The target is a rhodanese domain-containing protein from Obtectomera, and the sequence used may represent a single domain of it. Its site combines charged helical surfaces with loops bearing polar and nonpolar residues.

Target sequence: MSILRTIIRKYSKMADPARVVKFYDMLKYIHEPTKVIIDVRNPDEFKEGNIPTSKNIPVGVIREALSMTEEVFKKTYLNEKPLESAEIIFYCKSGKRATVALEHALELGYSKSKVYIGSYDDWSTH

Starting 64-residue minibinder: MTPRERRLRTLERQADELRGEIQAFVDAQVAERSSGDMPEEAHRQYVAMMRRLAALARGIVALQ

Co-folded model of the target and the binder:
């Protein structure tokens, strides 16, 4: 099995059109209470501007955050942990960090997770 | 007060203090930036502080 074929298989989930969210999808999702929008940028970036309703959990801690029990998560972040059945939409500045977060979430059983590829760069230009 | 209650109160105080330190750290990063992203060193420090907070949270949950 070639290394290239292995790399392509790893990224197939991230290229799935059902997991890619666009700007006009995000405009709807910020009004839907069942959508969980997570900004995986650093907190200084988040403080200076973010997508409405989003919560900030930087990519460097996302795997640990989603691996916590509900009680520990709530005590750490002072927010409810997303249910495993939640539709989580990850975004960052340009899409790279959010794609990593998506990989972590999928491995942890958040099978409805998606990524806003254009991310904050796209959001902030509209 | 029981030893358990004393330990729980201590952990909660430490968690509150750490949250304040984290907020102050983030505010300083915002104030010091002229442009661009948080430096990699500052990101690592933030992650370390969050890991400390998570450890305190685990201790608190275990004692409740």
């Amino acid at each position: 099995m070639s290394i290239l074929r292995t790399i392509i298989r790893k990224y197939s989930k991230m290229a799935d059109p059902a997991r890619v969210v666009k700007f006009y999808d995000m405009l709807k999702y910020i009004h839907e209470p069942t959508k969980v929008i997570i900004d995986v940028r650093n907190p200084d970036e988040f403080k200076e501007g973010n997508i409405p309703t989003s919560k900030n959990i930087p990519v460097g801690v996302i795997r640990e955050a989603l691996s916590m029990t509900e009680e520990v998560f709530k005590k750490t972040y002072l927010n409810e942990k997303p249910l495993e059945s939640a539709e989580i939409i990850f975004y960052c500045k340009s899409g790279k960090r959010a794609t990593v977060a998506l990989e972590h979430a999928l491995e942890l059983g958040y099978s409805k997770s998606k990524v806003y590829i254009g991310s904050y760069d796209d959001w902030s230009t509209h | 007060m029981t030893p358990r209650e004393r330990r729980l109160r201590t952990l909660e105080r430490q968690a509150d203090e750490l949250r304040g330190e984290i907020q102050a750290f983030v505010d300083a990063q915002v104030a010091e930036r002229s442009s661009g992203d948080m430096p990699e060193e500052a990101h690592r420090q933030y992650v370390a502080m969050m890991r400390r907070l998570a450890a305190l949270a685990r201790g608190i949950v275990a004692l409740q």

Binder helix 1 lies against target P43, D44, K47 and E48, and the connecting loop passes target N42. Helix 2 runs across target P58–V61 toward E64 and E71–T76. All structures and effects on binding described here are computed estimates, and none has been measured.

## Design 1: V26H, V30R, H43Q

The V26H/V30R/H43Q variant is predicted to leave the binder far less able to bind the target. Binder H26 gains hydrogen bonds to the backbone of target P43 and D44, but R30 replaces valine packing on target K47 and E48 with a like charge near K47. Binder Q43 loses the histidine's hydrogen bond to target N42. Repulsion and the lost bond may both contribute.

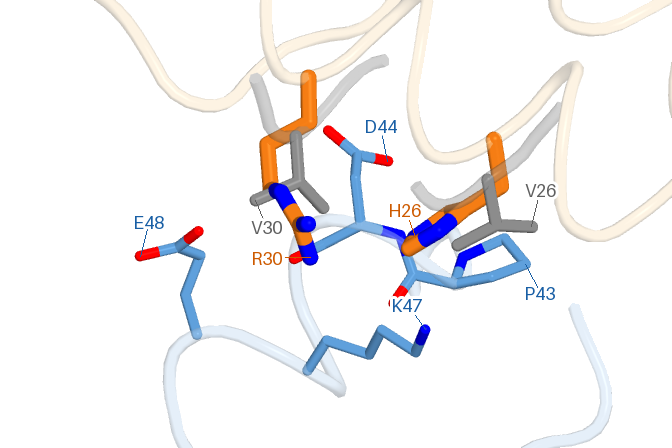
V26H and V30R beside target P43, D44, K47 and E48, with old side chains gray, new ones orange and target residues blue. The close-ups each come from a single predicted structure, whose polar contacts are dashed; a bond that most other predictions lack is treated as absent in the text.

## Design 2: M38E, A57V, R58S

If M38E, A57V and R58S are introduced, the predicted verdict is improved binding. Loop residue 38 gives up its packing on target N42 and D44. In helix 2, the larger V57 shifts from target K75 and T76 to V72 and K75, while S58 largely withdraws from V72. Valine may suit this nonpolar contact, but no mutation can be credited individually. This becomes the running best.

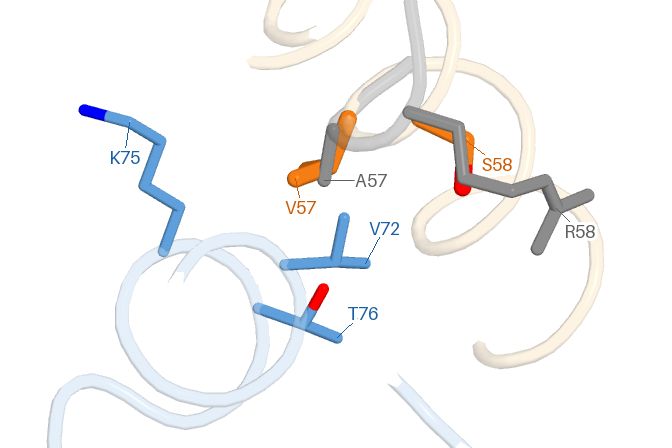
A57V and R58S beside target V72, K75 and T76.

## Design 3: E38Y

Benchmarked against the running best, the E38Y variant ranks about equally for predicted binding. The glutamate has no steady partner, whereas tyrosine packs on target N42 and D44 and hydrogen-bonds to D44. The added contacts bring no evident gain, and E38 stays.

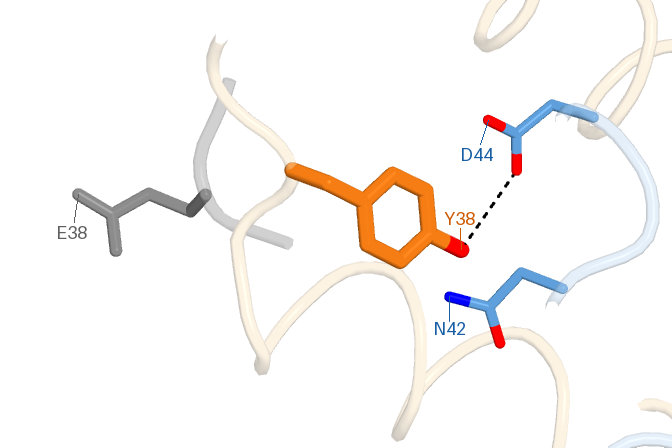
E38Y beside target N42 and D44, with the old binder laid onto the new pose.

## Design 4: P39D

The P39D variant is expected to bind the target better. Binder P39 only grazes target N42, whereas D39 hydrogen-bonds to it through the backbone. Neighboring E38 now packs on target R97 and forms a salt bridge with it. Removing proline frees a backbone NH and may let the loop settle differently. P39D is carried forward.

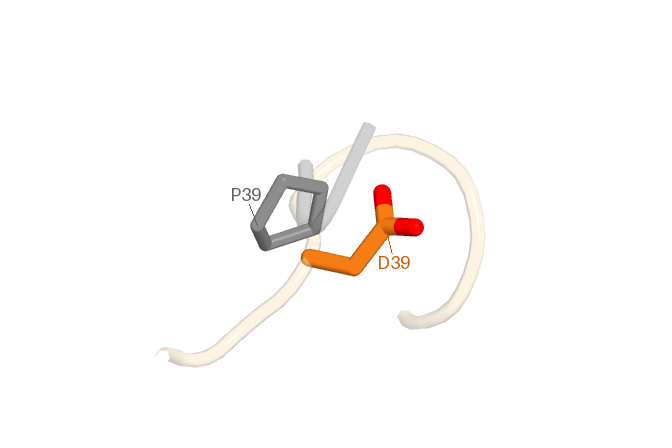
P39D, with no target residue close enough to be drawn.

## Design 5: M50H, R51H, V61P

With M50H, R51H and V61P, the computed verdict is severely impaired binding. No reliable pose emerges, so the new contacts are unknown. The mutations remove binder M50, originally against target Y77, the R51 salt bridge to target E64, and V61 packing on target E71, V72 and K75. Proline may also distort helix 2.

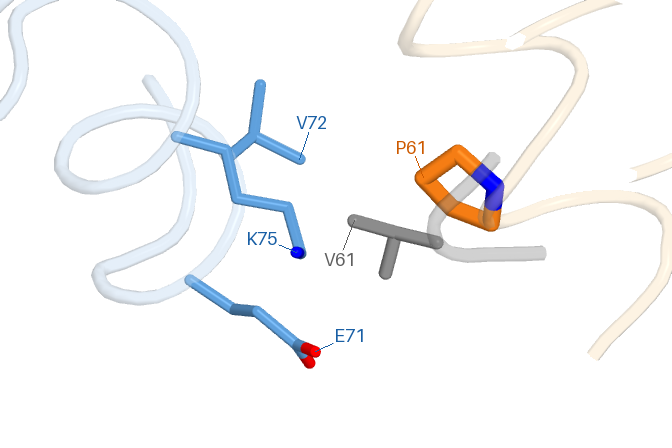
V61P beside target E71, V72 and K75, with the variant laid onto the earlier design's pose.

## Design 6: V30Q

Against the running best, V30Q ranks about level for predicted binding. Valine packs on target D44, K47 and E48, while glutamine loses D44 but adds a hydrogen bond to K47. This charged patch apparently accepts a neutral polar neighbor too. V30 is retained.

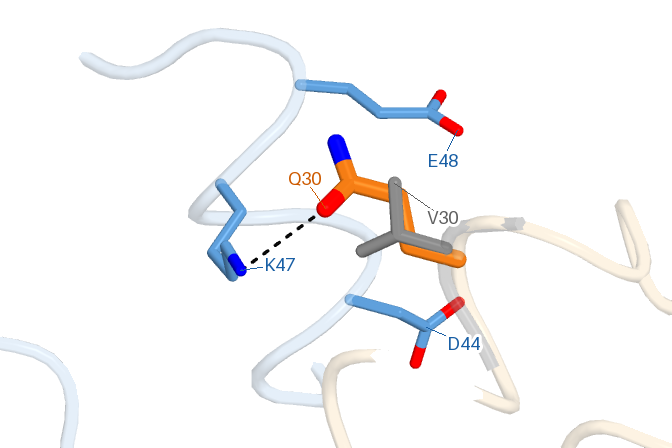
V30Q beside target D44, K47 and E48.

## Design 7: R33N

The R33N variant is modelled as less able to bind. In the binder loop, arginine packs on target D44, E45 and E48 and forms salt bridges with D44 and E48. Asparagine scarcely reaches E48, and the bond from binder D39 to target N42 also disappears. This acidic patch probably favors a long, positive side chain.

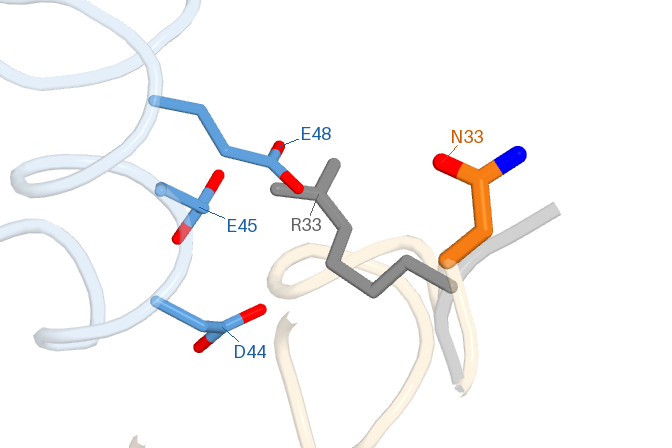
R33N beside target D44, E45 and E48.

## Design 8: Y46L

If Y46L is introduced, binding is predicted to weaken. In helix 2, tyrosine packs on target P43 and P58, and leucine on N42 and P43. Binder M50 and R51 gain contacts, but the R33 salt bridge to target D44 and the D39 bond to target N42 are lost. The larger aromatic side chain may help seat the adjacent loop.

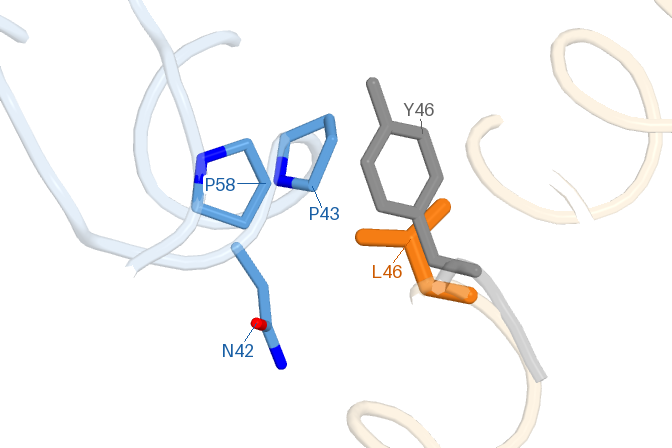
Y46L beside target N42, P43 and P58.

## Design 9: L53F

Compared with the running best, L53F ranks lower for predicted binding. Both side chains pack on target T76 from helix 2, but binder R19 loses its hydrogen bond to the T76 backbone. The bulkier ring may disturb the local fit without gaining a partner.

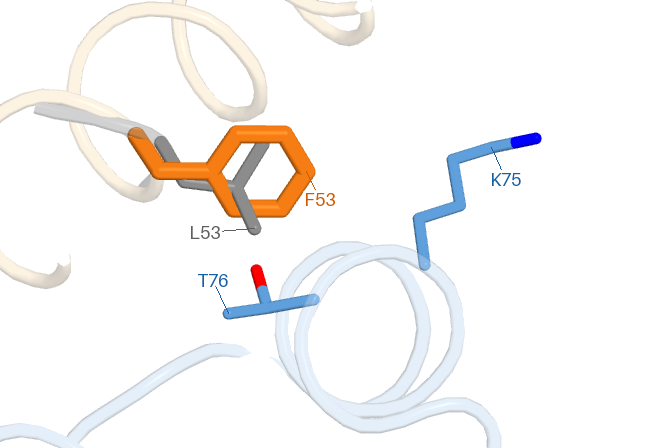
L53F beside target K75 and T76.

## Design 10: H43Y

The H43Y variant is expected to be much less able to bind. Tyrosine keeps the histidine's packing on target N42 and V59 and its bond to the G60 backbone, but loses the hydrogen bond to N42. The loop's contacts also shift, with binder D37 replacing E38 at target R97 and R33 losing its salt bridge to target D44. Histidine's size and ring nitrogens probably suit this position better.

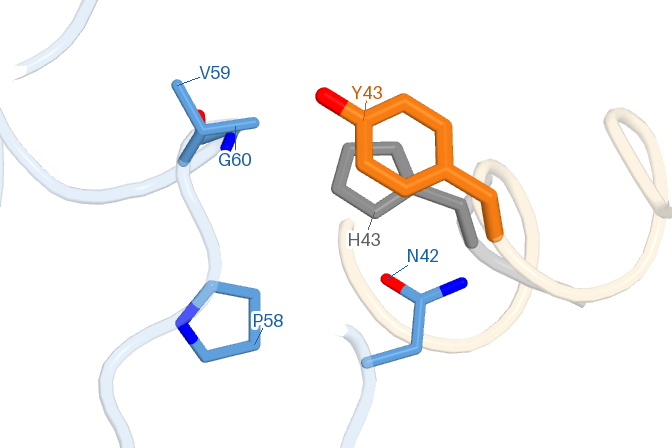
H43Y beside target N42, P58, V59 and G60.

## Design 11: D27E, R51G, Q64V

For D27E, R51G and Q64V together, the predicted verdict is a large impairment, with no dependable pose. Beforehand, binder D27 pairs with target K47, binder R51 pairs with target E64, and the terminal Q64 only brushes target E71 and K75. Glycine removes the R51 salt bridge and may destabilize helix 2, although the effects cannot be separated.

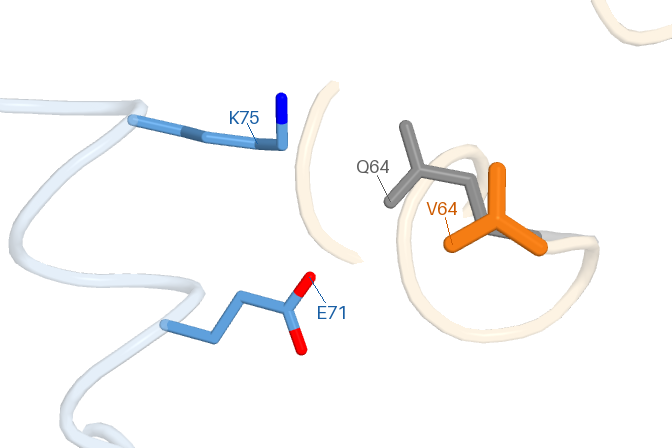
Q64V beside target E71 and K75, with the variant laid onto the earlier design's pose.

## Design 12: D27F

Set against the running best, D27F ranks lower for computed binding. The helix 1 aspartate forms a salt bridge with target K47, whereas phenylalanine finds no lasting contact. Losing the charge pair is the likely cost.

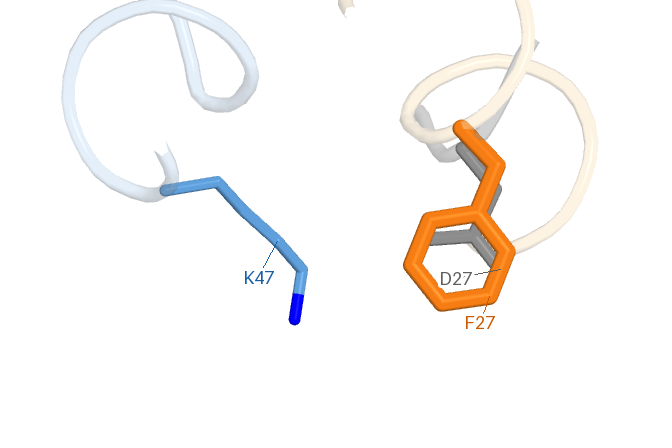
D27F beside target K47.

## Design 13: A54D

The A54D variant is predicted to bind far less well, and it yields no trustworthy pose. In helix 2, alanine lightly touches target M68, V72 and T76. Aspartate would plausibly force a larger, charged group into these mostly nonpolar surroundings.

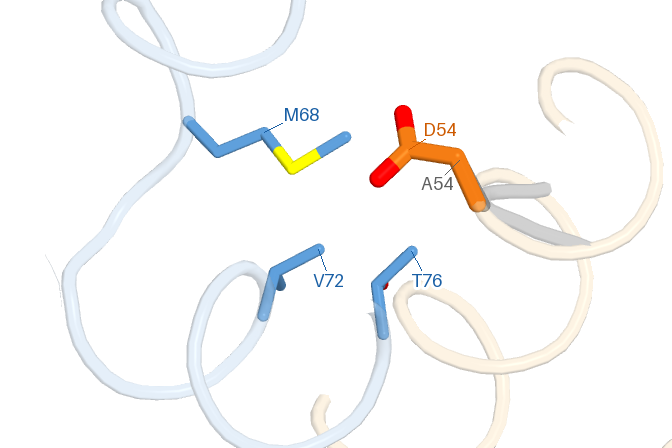
A54D beside target M68, V72 and T76, with the variant laid onto the earlier design's pose.

## Design 14: E38M

If E38M restores the starting residue, the modelled result is greatly impaired binding. Methionine trades the salt bridge and packing at target R97 for packing on target N42, P43 and D44, and binder L53 loses target T76. With D39 in place, contact with R97 appears to be the more useful arrangement.

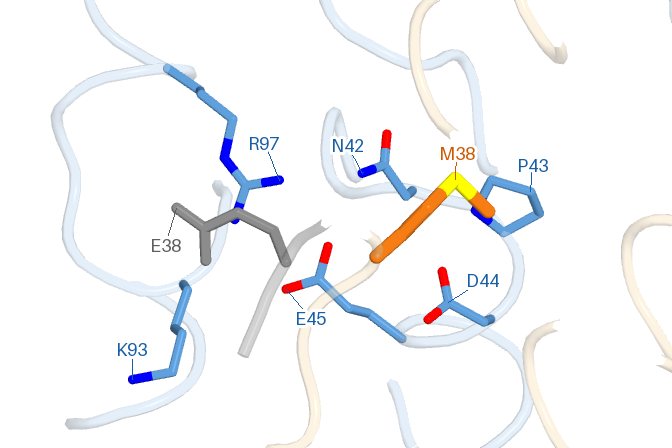
E38M beside target N42, P43, D44 and R97.

## Design 15: D37T

Benchmarked against the running best, D37T ranks about the same for predicted binding. The loop aspartate skims target K93 and threonine skims target E45, suggesting a peripheral position. Binder R33 loses its salt bridge to target D44 without evident cost. D37 stays.

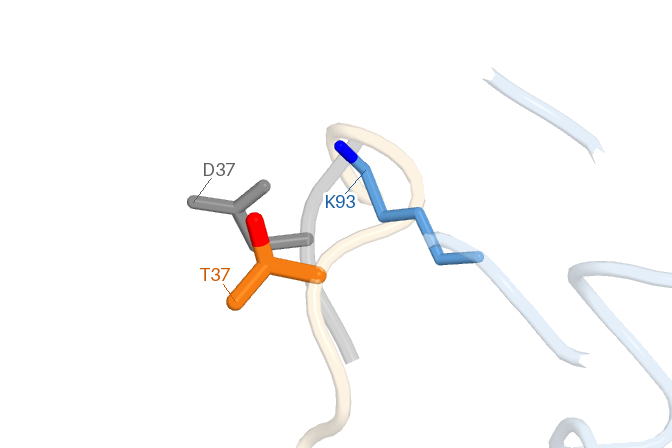
D37T beside target K93.

## Design 16: E38Y

The E38Y variant, now made alongside D39, is predicted to bind better. Tyrosine gives up the salt bridge to target R97 but still packs on it and adds target N42, while binder V26 gains target D44 and K47. An aromatic ring can lie favorably against arginine, a contact absent in design 3. The differing outcomes suggest that P39D changes what position 38 can reach. E38Y is kept.

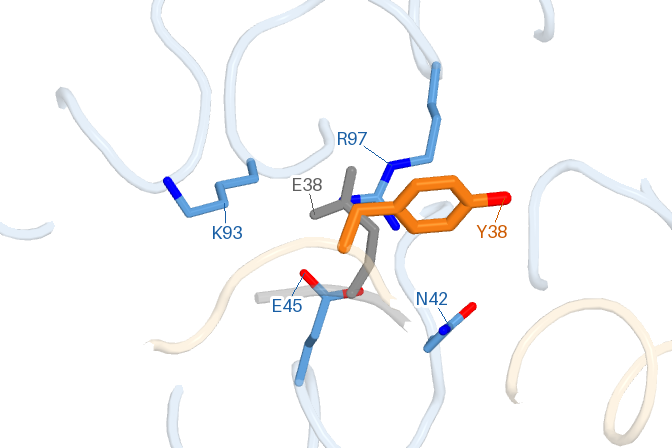
E38Y beside target N42, E45, K93 and R97.

## Final design

Design 16 is the overall best. It carries M38Y, P39D, A57V and R58S, has a confidently modelled interface, and ranks far above the start for predicted binding.

Final sequence: MTPRERRLRTLERQADELRGEIQAFVDAQVAERSSGDYDEEAHRQYVAMMRRLAALVSGIVALQ

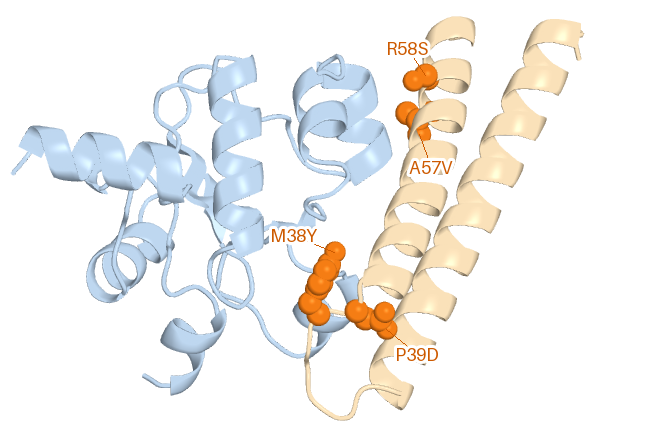
The final complex, with the target pale blue, the binder pale orange and side chains that differ from the start as orange spheres.

## What the target favors

Around target N42, the predictions favor histidine at binder position 43, aspartate over proline at 39 and, with D39 present, tyrosine at 38 against target R97. They also favor complementary charges, with binder D27 facing target K47 and binder R33 facing the acidic D44–E48 patch. Binder R51 pairs with target E64 but is never changed alone. Position 30 accepts valine or glutamine, and 37 accepts aspartate or threonine.

Along helix 2, the predictions favor tyrosine at 46 against target P43, leucine at 53 against target T76 and alanine at 54. Binder V47, M50, V57 and V61 supply further nonpolar packing, though their individual contributions are untested.

The modelled results argue against aspartate at 54, larger rings at 43 or 53, methionine at 38 beside D39, and removing the charge at 27 or 33. Arginine at 30 and proline or glycine in helix 2 are also suspect, but appear only in combined mutations.